Target, a lipase chaperone (possibly a single domain of it): MFSDRLRLFFYCYSQGYGAGSEGAVPKRVQAIRQQPQSSQYNLLAAEFGDDVAERMTRTWDQQALWQQRVQAFVVDKERILADQSLNGVQQAAQIAELRKSRFSSQEQKRFRVFLENPNLIVIK

Starting design, a 93-residue minibinder: DKVYAFNIILLFEYDDGEIKKNITADVFIAFLKGDEIIYYNLTVIDENTGEEKDYKFVDDLSDYPEISKYLSPEELKEYAREQAKKLIKELLQ

Co-folded model of the target and the binder:
């Protein structure tokens, strides 16, 4: 799939697939992700080396921070929508300000996928 | 018409005999059940730069020239689409 000069040597997806020749590593990495955070680096390093362990745990931490930021926004958005002292125009304005103050324009593109698709299924 | 989203983290090594690059890609993809991509977003880290752990949110690697000459956006999107097909197939049996 990729060019001869570019080697994909490790990958991890959210959960639950191991089709073909690519299956065993994702399952082991996902099992490690279920362990206590304090153990994850050492377990990855023992099996895959320090480079993989550092890159994976850093990326997992950033994914967790992103999820926390999105969840906090949803909580505050719901609070604004429930505020009976605000009309719909005021609610929309406060939600827009909240969104702009917490997310860059590029982050807002990713965030819109969650907002615009209420039937979204995140494969974990 | 359900929308599916997933992440895949990919560790690459590029080597052409003169330059060696280590690249981390965190792909977020949203798609329809029939494998139609409706959103694609990428966070990329060049592990070899003097700029430590510089995450970039991009929807097109051509906007990140430090990486795009070593990691083709088209190849990455195609790989992600193939992984999405496998994953949907497993969900549906």
């Amino acid at each position: 799939m990729f060019s001869d000069r570019l080697r994909l040597f490790f990958y991890c997806y959210s959960q639950g697939y191991g089709a073909g020749s690519e299956g065993a590593v994702p399952k082991r990495v996902q099992a490690i992700r279920q362990q206590p955070q304090s153990s994850q680096y050492n377990l990855l390093a023992a099996e895959f080396g320090d480079d993989v362990a550092e890159r994976m745990t850093r990326t997992w931490d950033q994914q967790a921070l992103w999820q926390q930021r999105v969840q906090a926004f949803v909580v505050d958005k719901e609070r604004i929508l429930a505020d009976q002292s605000l009309n719909g125009v005021q609610q929309a304005a406060q939600i827009a300000e909240l969104r702009k103050s917490r997310f860059s324009s590029q982050e807002q593109k990713r965030f819109r996928v969650f907002l615009e698709n209420p039937n979204l299924i995140v494969i974990k | 018409d359900k929308v599916y989203a997933f992440n895949i983290i990919l560790l690459f090594e590029y080597d052409d005999g003169e330059i060696k690059k280590n690249i981390t890609a965190d792909v977020f993809i949203a798609f329809l059940k029939g494998d139609e991509i409706i959103y694609y977003n990428l966070t990329v880290i060049d592990e070899n730069t003097g700029e430590e752990k510089d995450y970039k949110f991009v929807d097109d690697l051509s906007d990140y020239p430090e990486i795009s000459k070593y990691l083709s956006p088209e190849e990455l999107k195609e790989y992600a689409r193939e992984q999405a097909k496998k994953l949907i197939k497993e969900l549906l049996q």

The site combines strand edges with helical surfaces. The binder's first strand pairs with two stretches of target backbone, one at I121 and I123, the other between R5 and S14. Its second and third strands face target helices bearing R55, M56, T59 and Q63, and K109, R110, V113 and F114. Its second helix lies against the target's F2 and L8.

All structures and binding effects described here are computed, not measured. Each candidate is made from the best design so far, called the template, and mutated positions always belong to the binder.

## Candidate 1: position 26

D to R at position 26 ranks worse than the starting design. In the second strand, D26 rests against the target's T59 and hydrogen-bonds to its Q63. Arginine is longer and cannot accept a hydrogen bond as a carboxylate does, which may explain the loss, although the candidate has no reliable modelled pose.

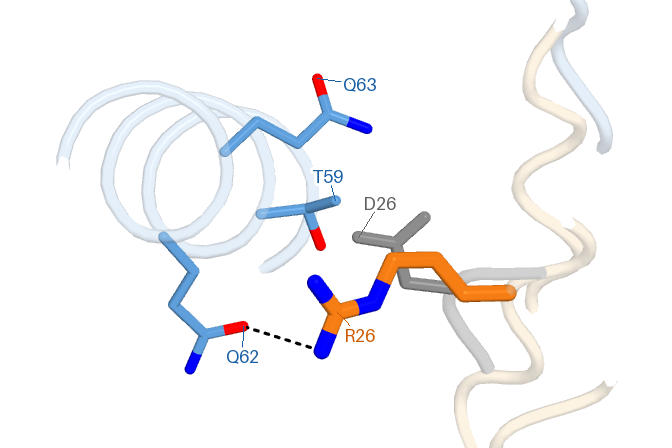
D to R at position 26, with the old side chain in gray, the new one in orange, and target T59, Q62 and Q63 in blue. Dashes in these pictures mark polar contacts in a single prediction; some don't hold up in repeat predictions, and the text doesn't count them.

## Candidate 2: positions 12 and 75

F to N at position 12, with E to G at position 75, is predicted to impair binding severely. The template's F12, in the first strand, nestles among target F2, L6 and L8, while E75 reaches the same F2 from the second helix. The new complex is uncertain, but both mutations probably uncover this hydrophobic patch, and glycine may also weaken the helix.

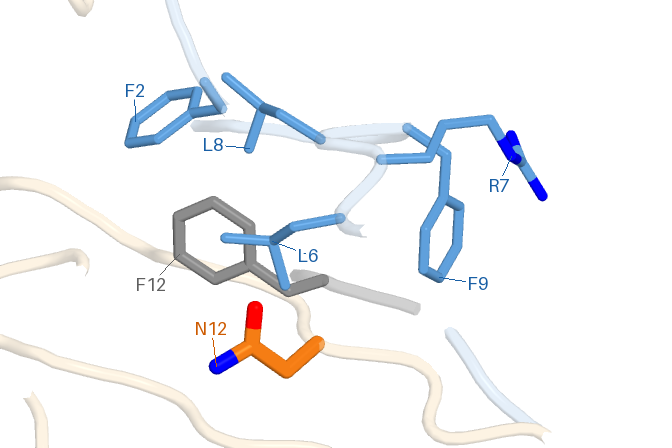
F to N at position 12, overlaid on the template's pose, with target F2, L6 and L8.

## Candidate 3: positions 7 and 10

Combining N to L at position 7 with L to Y at position 10 gives a design that ranks far worse. Both lie in the first strand, where N7 pairs with the backbone of target S14 and L10 contacts target L8 and Y11. Tyrosine could crowd the pairing, or leucine could suit a polar spot poorly; without a dependable pose, neither can be singled out.

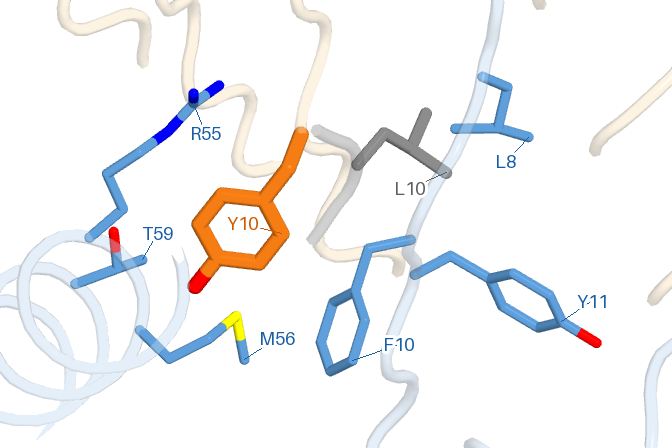
L to Y at position 10, overlaid on the template's pose, near target L8, F10 and Y11.

## Candidate 4: positions 12 and 26

F to Y at position 12 and D to L at position 26 together rank far worse. The first adds a hydroxyl to a ring lodged among target F2, L6 and L8, and the second removes the side chain that bonds to target Q63. Either mismatch in polarity is a plausible cause, but the binder cannot be placed with confidence.

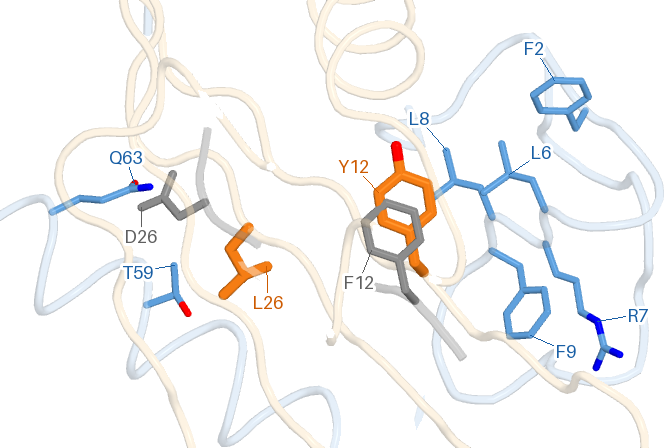
F to Y at position 12 and D to L at position 26, with target F2, L6, L8, T59 and Q63.

## Candidate 5: position 10

L to G at position 10 is predicted to improve binding. Leucine lies against target L8 and Y11, whereas glycine only grazes L8 and F10. Nearby, binder I9 gains contact with target C12, and the backbone of binder F12 bonds to target R55, although binder Y4 and Y39 lose some contacts. Glycine is usually costly in a strand, so the benefit may come from letting its neighbours settle closer. This candidate becomes the template.

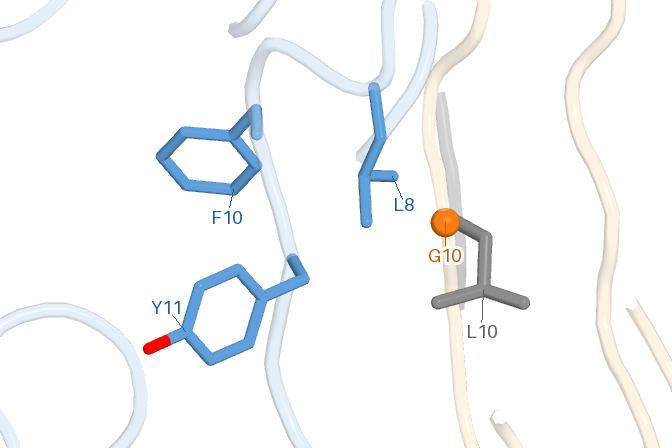
L to G at position 10, beside target L8, F10 and Y11.

## Candidate 6: positions 7 and 59

With N to T at position 7 and D to V at position 59, the design ranks far worse. The template's N7 sits among the target's polar S14, Q15 and Q63, and its loop residue D59 forms salt bridges with target K109 and R110. No trustworthy pose emerges. Valine cannot keep those bridges, and branched threonine may fit differently from asparagine.

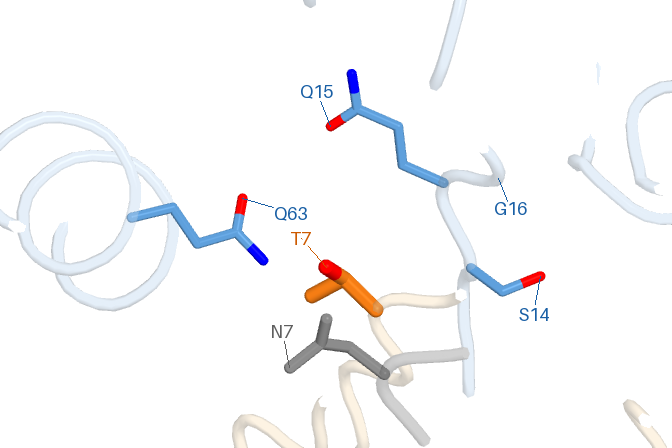
N to T at position 7, with target S14, Q15, G16 and Q63.

## Candidate 7: positions 22 and 28

N to V at position 22, paired with F to M at position 28, is predicted to impair binding greatly. In the template these second-strand residues meet target R55 and F114, respectively. Trading an aromatic ring for a flexible chain could loosen the contact with F114, and valine offers R55 no polar group, but the modelled complex is too uncertain to tell.

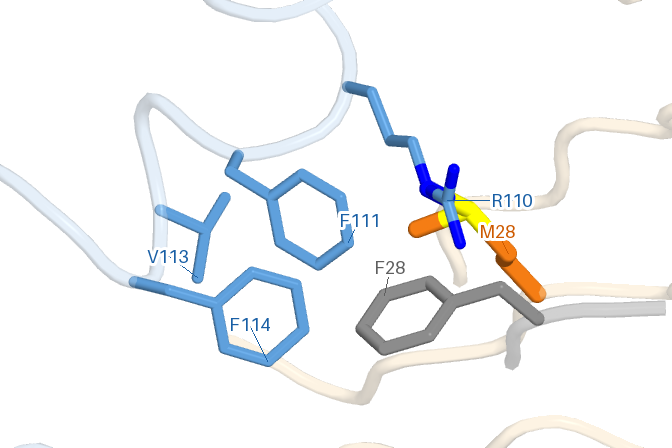
F to M at position 28, near target R110, V113 and F114.

## Candidate 8: positions 57 and 87

F to D at position 57 with L to A at position 87 ranks better. The loop residue F57 lies against target W66, E107 and R110; aspartate gives up much of that surface but forms a salt bridge with R110, as binder D59 loses its own. In the second helix, alanine keeps only slight contact with target Y13. Binder N7 also switches backbone partner from target S14 to I123. Charge pairing is a reasonable explanation, though the mutations are not tested separately. Both enter the template.

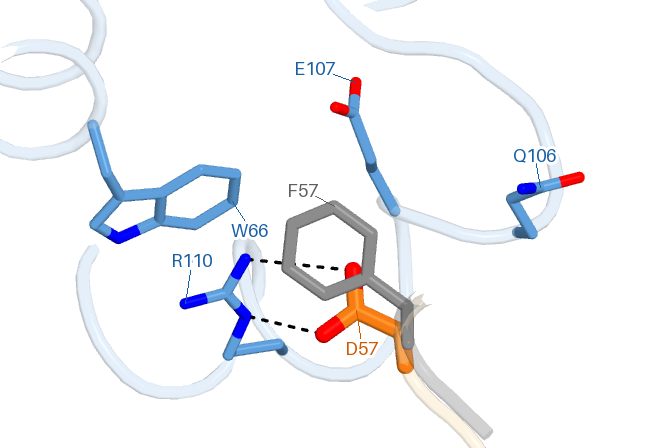
F to D at position 57, with target W66, Q106, E107 and R110.

## Candidate 9: positions 1 and 41

The candidate carrying D to T at position 1 and N to W at position 41 ranks far worse. Tryptophan, in the third strand, presses on target R110, which asparagine only brushes. However, the binder shifts, position 1 loses its backbone bond to target N119, and binder V3 parts from target L120 and I121. The added contact apparently cannot offset a frayed strand end.

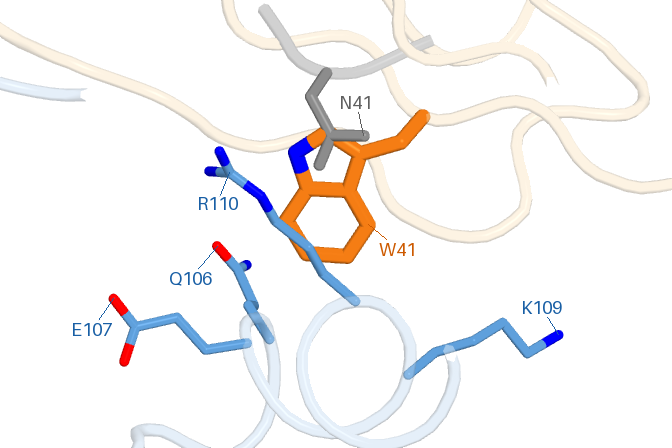
N to W at position 41, with the template overlaid on the new pose, near target K109 and R110.

## Candidate 10: position 5

A to P at position 5 is predicted to impair binding sharply. The backbone of A5 hydrogen-bonds to target I121 and I123. Proline still touches target L120, but those bonds disappear, as do the ones made by binder D1 and V3. Lacking an amide hydrogen, proline most likely unzips this end of the strand pairing.

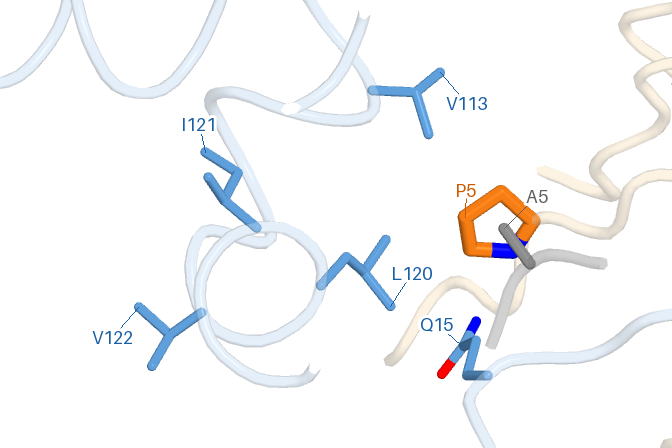
A to P at position 5, beside target L120, I121 and V122.

## Candidate 11: positions 11 and 90

L to A at position 11, together with E to Y at position 90, ranks far worse. L11 bridges the target's strand (F9, F10) and helix (V52, R55, M56). Alanine reaches only F9, its backbone pairing is gone, and binder F12 and I23 lose their bonds to target R55. In the second helix, position 90 exchanges a faint contact with target Q15 for one with S21. An underfilled hydrophobic pocket is a likely contributor.

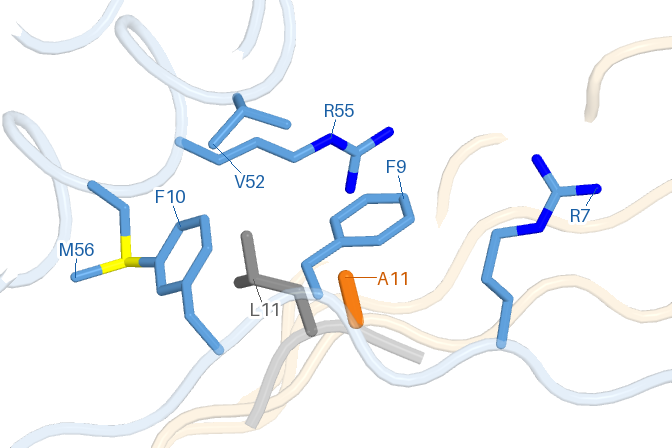
L to A at position 11, among target F9, F10, V52, R55 and M56.

## Candidate 12: positions 22 and 83

Introducing N to R at position 22 and Q to Y at position 83 is predicted to impair binding by a wide margin. Locally, both look attractive: position 22 leaves target R55 for a salt bridge with D51, and position 83, in the second helix, goes from skimming target Y11 to resting on L8 and F10. Yet the binder moves, and its first residues lose contacts with target N119 and I121. The new interactions may come at the expense of that distant pairing.

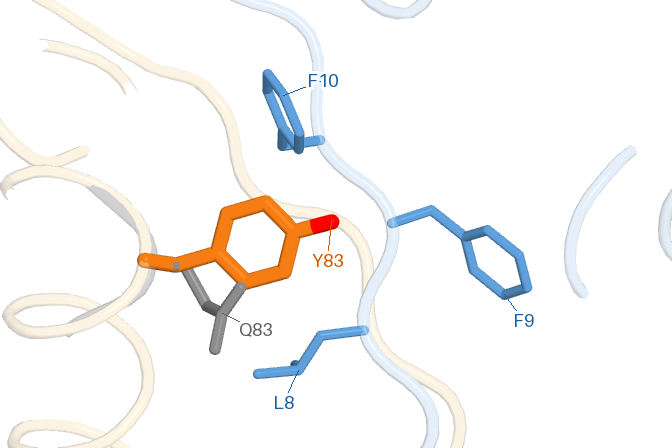
Q to Y at position 83, with the template overlaid on the new pose, by target L8, F9 and F10.

## Candidate 13: positions 28 and 75

F to R at position 28 with E to D at position 75 ranks far worse. F28 covers target R110, V113 and F114, whereas arginine abandons that packing and brings a positive charge close to R110. The shorter D75 keeps target F2 but loses M1. Repulsion and lost hydrophobic contact at position 28 offer the readier explanation, though this pair does not isolate it.

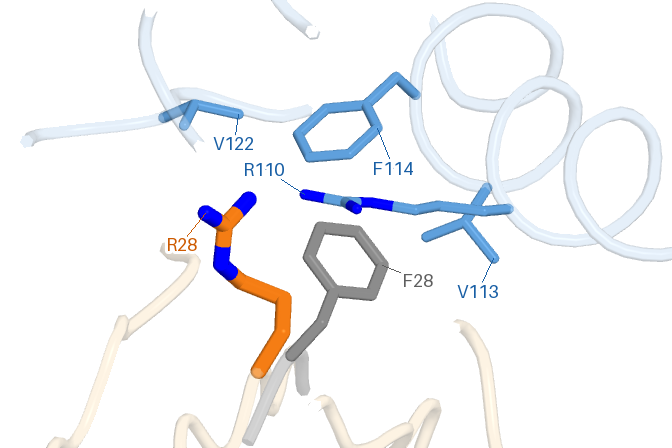
F to R at position 28, facing target R110, V113 and F114.

## Candidate 14: positions 39 and 83

Together, Y to I at position 39 and Q to N at position 83 are predicted to improve binding. Isoleucine, a good strand former, keeps tyrosine's contacts from the third strand to target K109 and R110. Asparagine lightly touches target Y13 as well as Y11. Binder D57 also gains contacts with target Q106 and E107, including a backbone hydrogen bond to Q106. These small changes do not clearly account for the gain. Both mutations are carried forward.

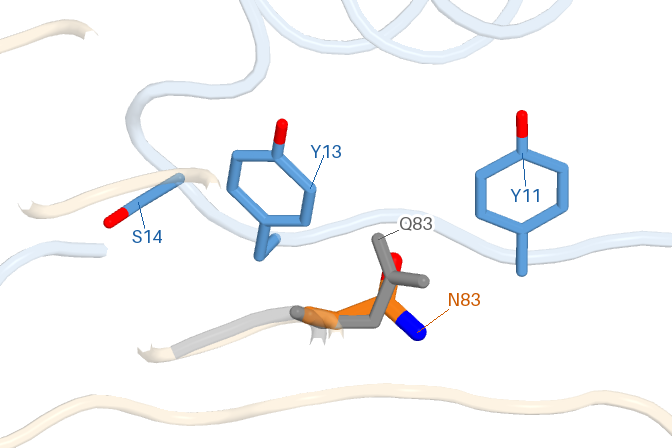
Q to N at position 83, near target Y11, Y13 and S14.

## Candidate 15: positions 11 and 56

L to E at position 11 plus K to E at position 56 ranks far worse than the new template. E11 forms a salt bridge with target R55 but forfeits leucine's packing against F10, V52 and M56, and binder F12 and I23 again lose their bonds to R55. Loop position 56 goes from a marginal contact with target Q106 to a backbone hydrogen bond. As with alanine, the result suggests that position 11 needs hydrophobic bulk.

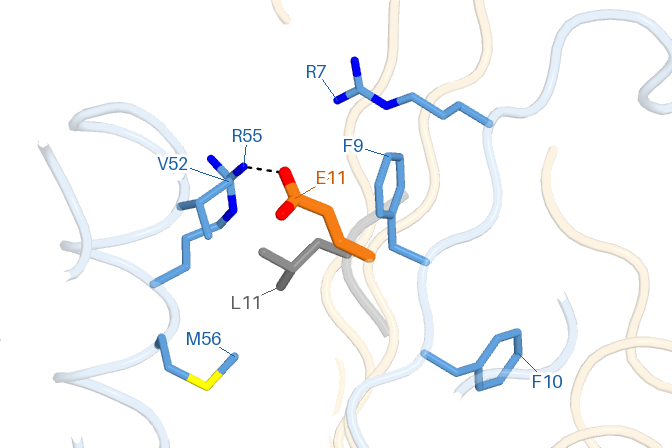
L to E at position 11, among target F9, F10, V52, R55 and M56.

## Candidate 16: positions 57 and 90

D to P at position 57 and E to G at position 90 are predicted to impair binding heavily. The template's D57 engages target Q106, E107 and R110, and its E90 hydrogen-bonds to target Y13. Neither replacement holds a lasting contact, and the binder changes position. Lost polar anchors may be responsible, perhaps compounded by a constrained loop and a looser helix.

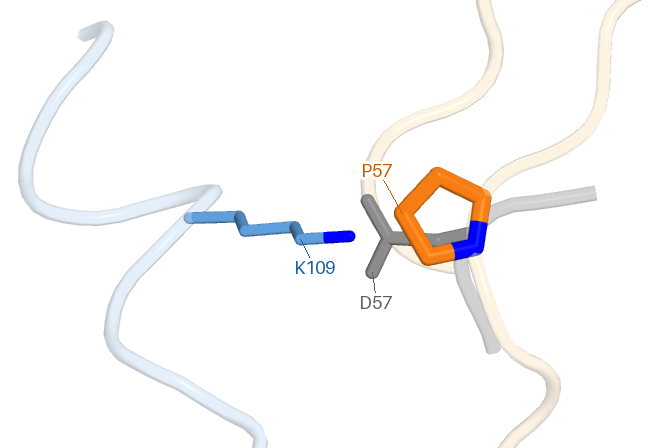
D to P at position 57, with the template overlaid on the new pose, near target K109.

## Candidate 17: positions 75 and 83

E to D at position 75 with N to E at position 83 leaves the ranking essentially unchanged, and the template is retained. D75 keeps target F2 and adds M1, while position 83 remains at the fringe of target Y11. Tolerance of D75 here supports the inference that arginine at position 28 is the main liability in candidate 13.

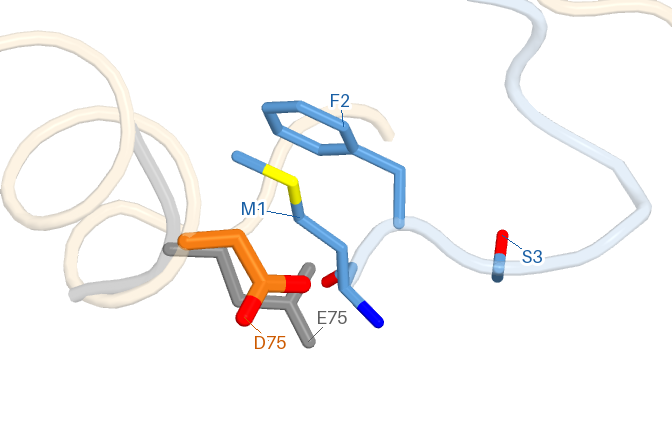
E to D at position 75, beside target M1, F2 and S3.

## Candidate 18: positions 41 and 52

N to S at position 41, combined with E to I at position 52, ranks far worse. N41 hardly reaches target R110, whereas E52, in the fourth strand, makes a salt bridge with target R58 that isoleucine cannot form. That loss may matter, but there is no reliable pose to confirm it.

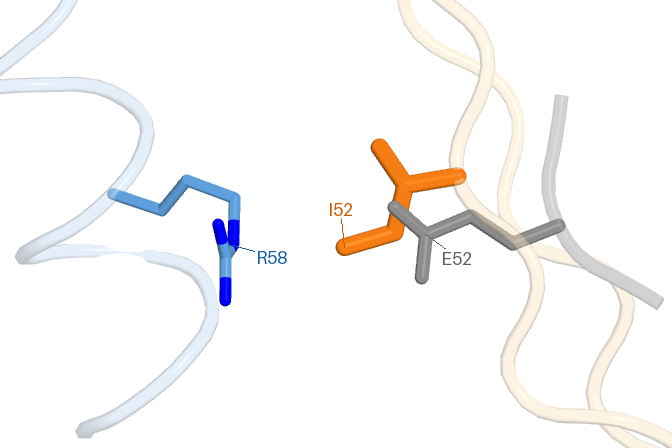
E to I at position 52, with target R58.

## The resulting design

Candidate 14 is the best design overall and ranks far better than the start. It carries L to G at position 10, Y to I at position 39, F to D at position 57, Q to N at position 83 and L to A at position 87.

Final sequence: DKVYAFNIIGLFEYDDGEIKKNITADVFIAFLKGDEIIIYNLTVIDENTGEEKDYKDVDDLSDYPEISKYLSPEELKEYARENAKKAIKELLQ

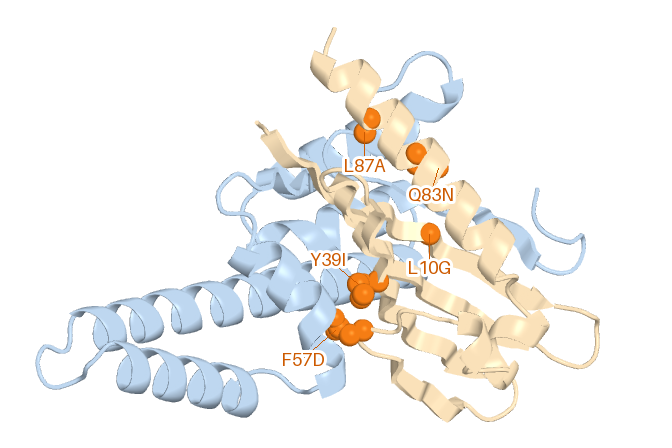
The final complex, with the target in pale blue, the binder in pale orange and the side chains that differ from the start as orange spheres.

## What the target asks of a binder

The predictions favor a long first strand that pairs with both target segments, through binder positions 3 and 5 at one end and 9, 11, 13 and 15 at the other. They favor hydrophobic anchors around it: leucine at 11 between the target's strand and helix, phenylalanine at 12 against target F2, L6 and L8, and phenylalanine at 28 against target V113 and F114. Acidic residues appear to suit position 26, facing target Q63, and positions 52, 57 and 59, facing target R58, R110 and K109. Glycine is preferred to leucine at 10, and smaller side chains are accommodated at 39, 83 and 87. Apart from positions 5, 10 and 26, these preferences rest on paired mutations.

The predictions disfavor proline in the pairing strand, small or polar replacements for the hydrophobic anchors, positive charge beside target R110, and bulky additions that gain a local contact while the strand pairing comes apart.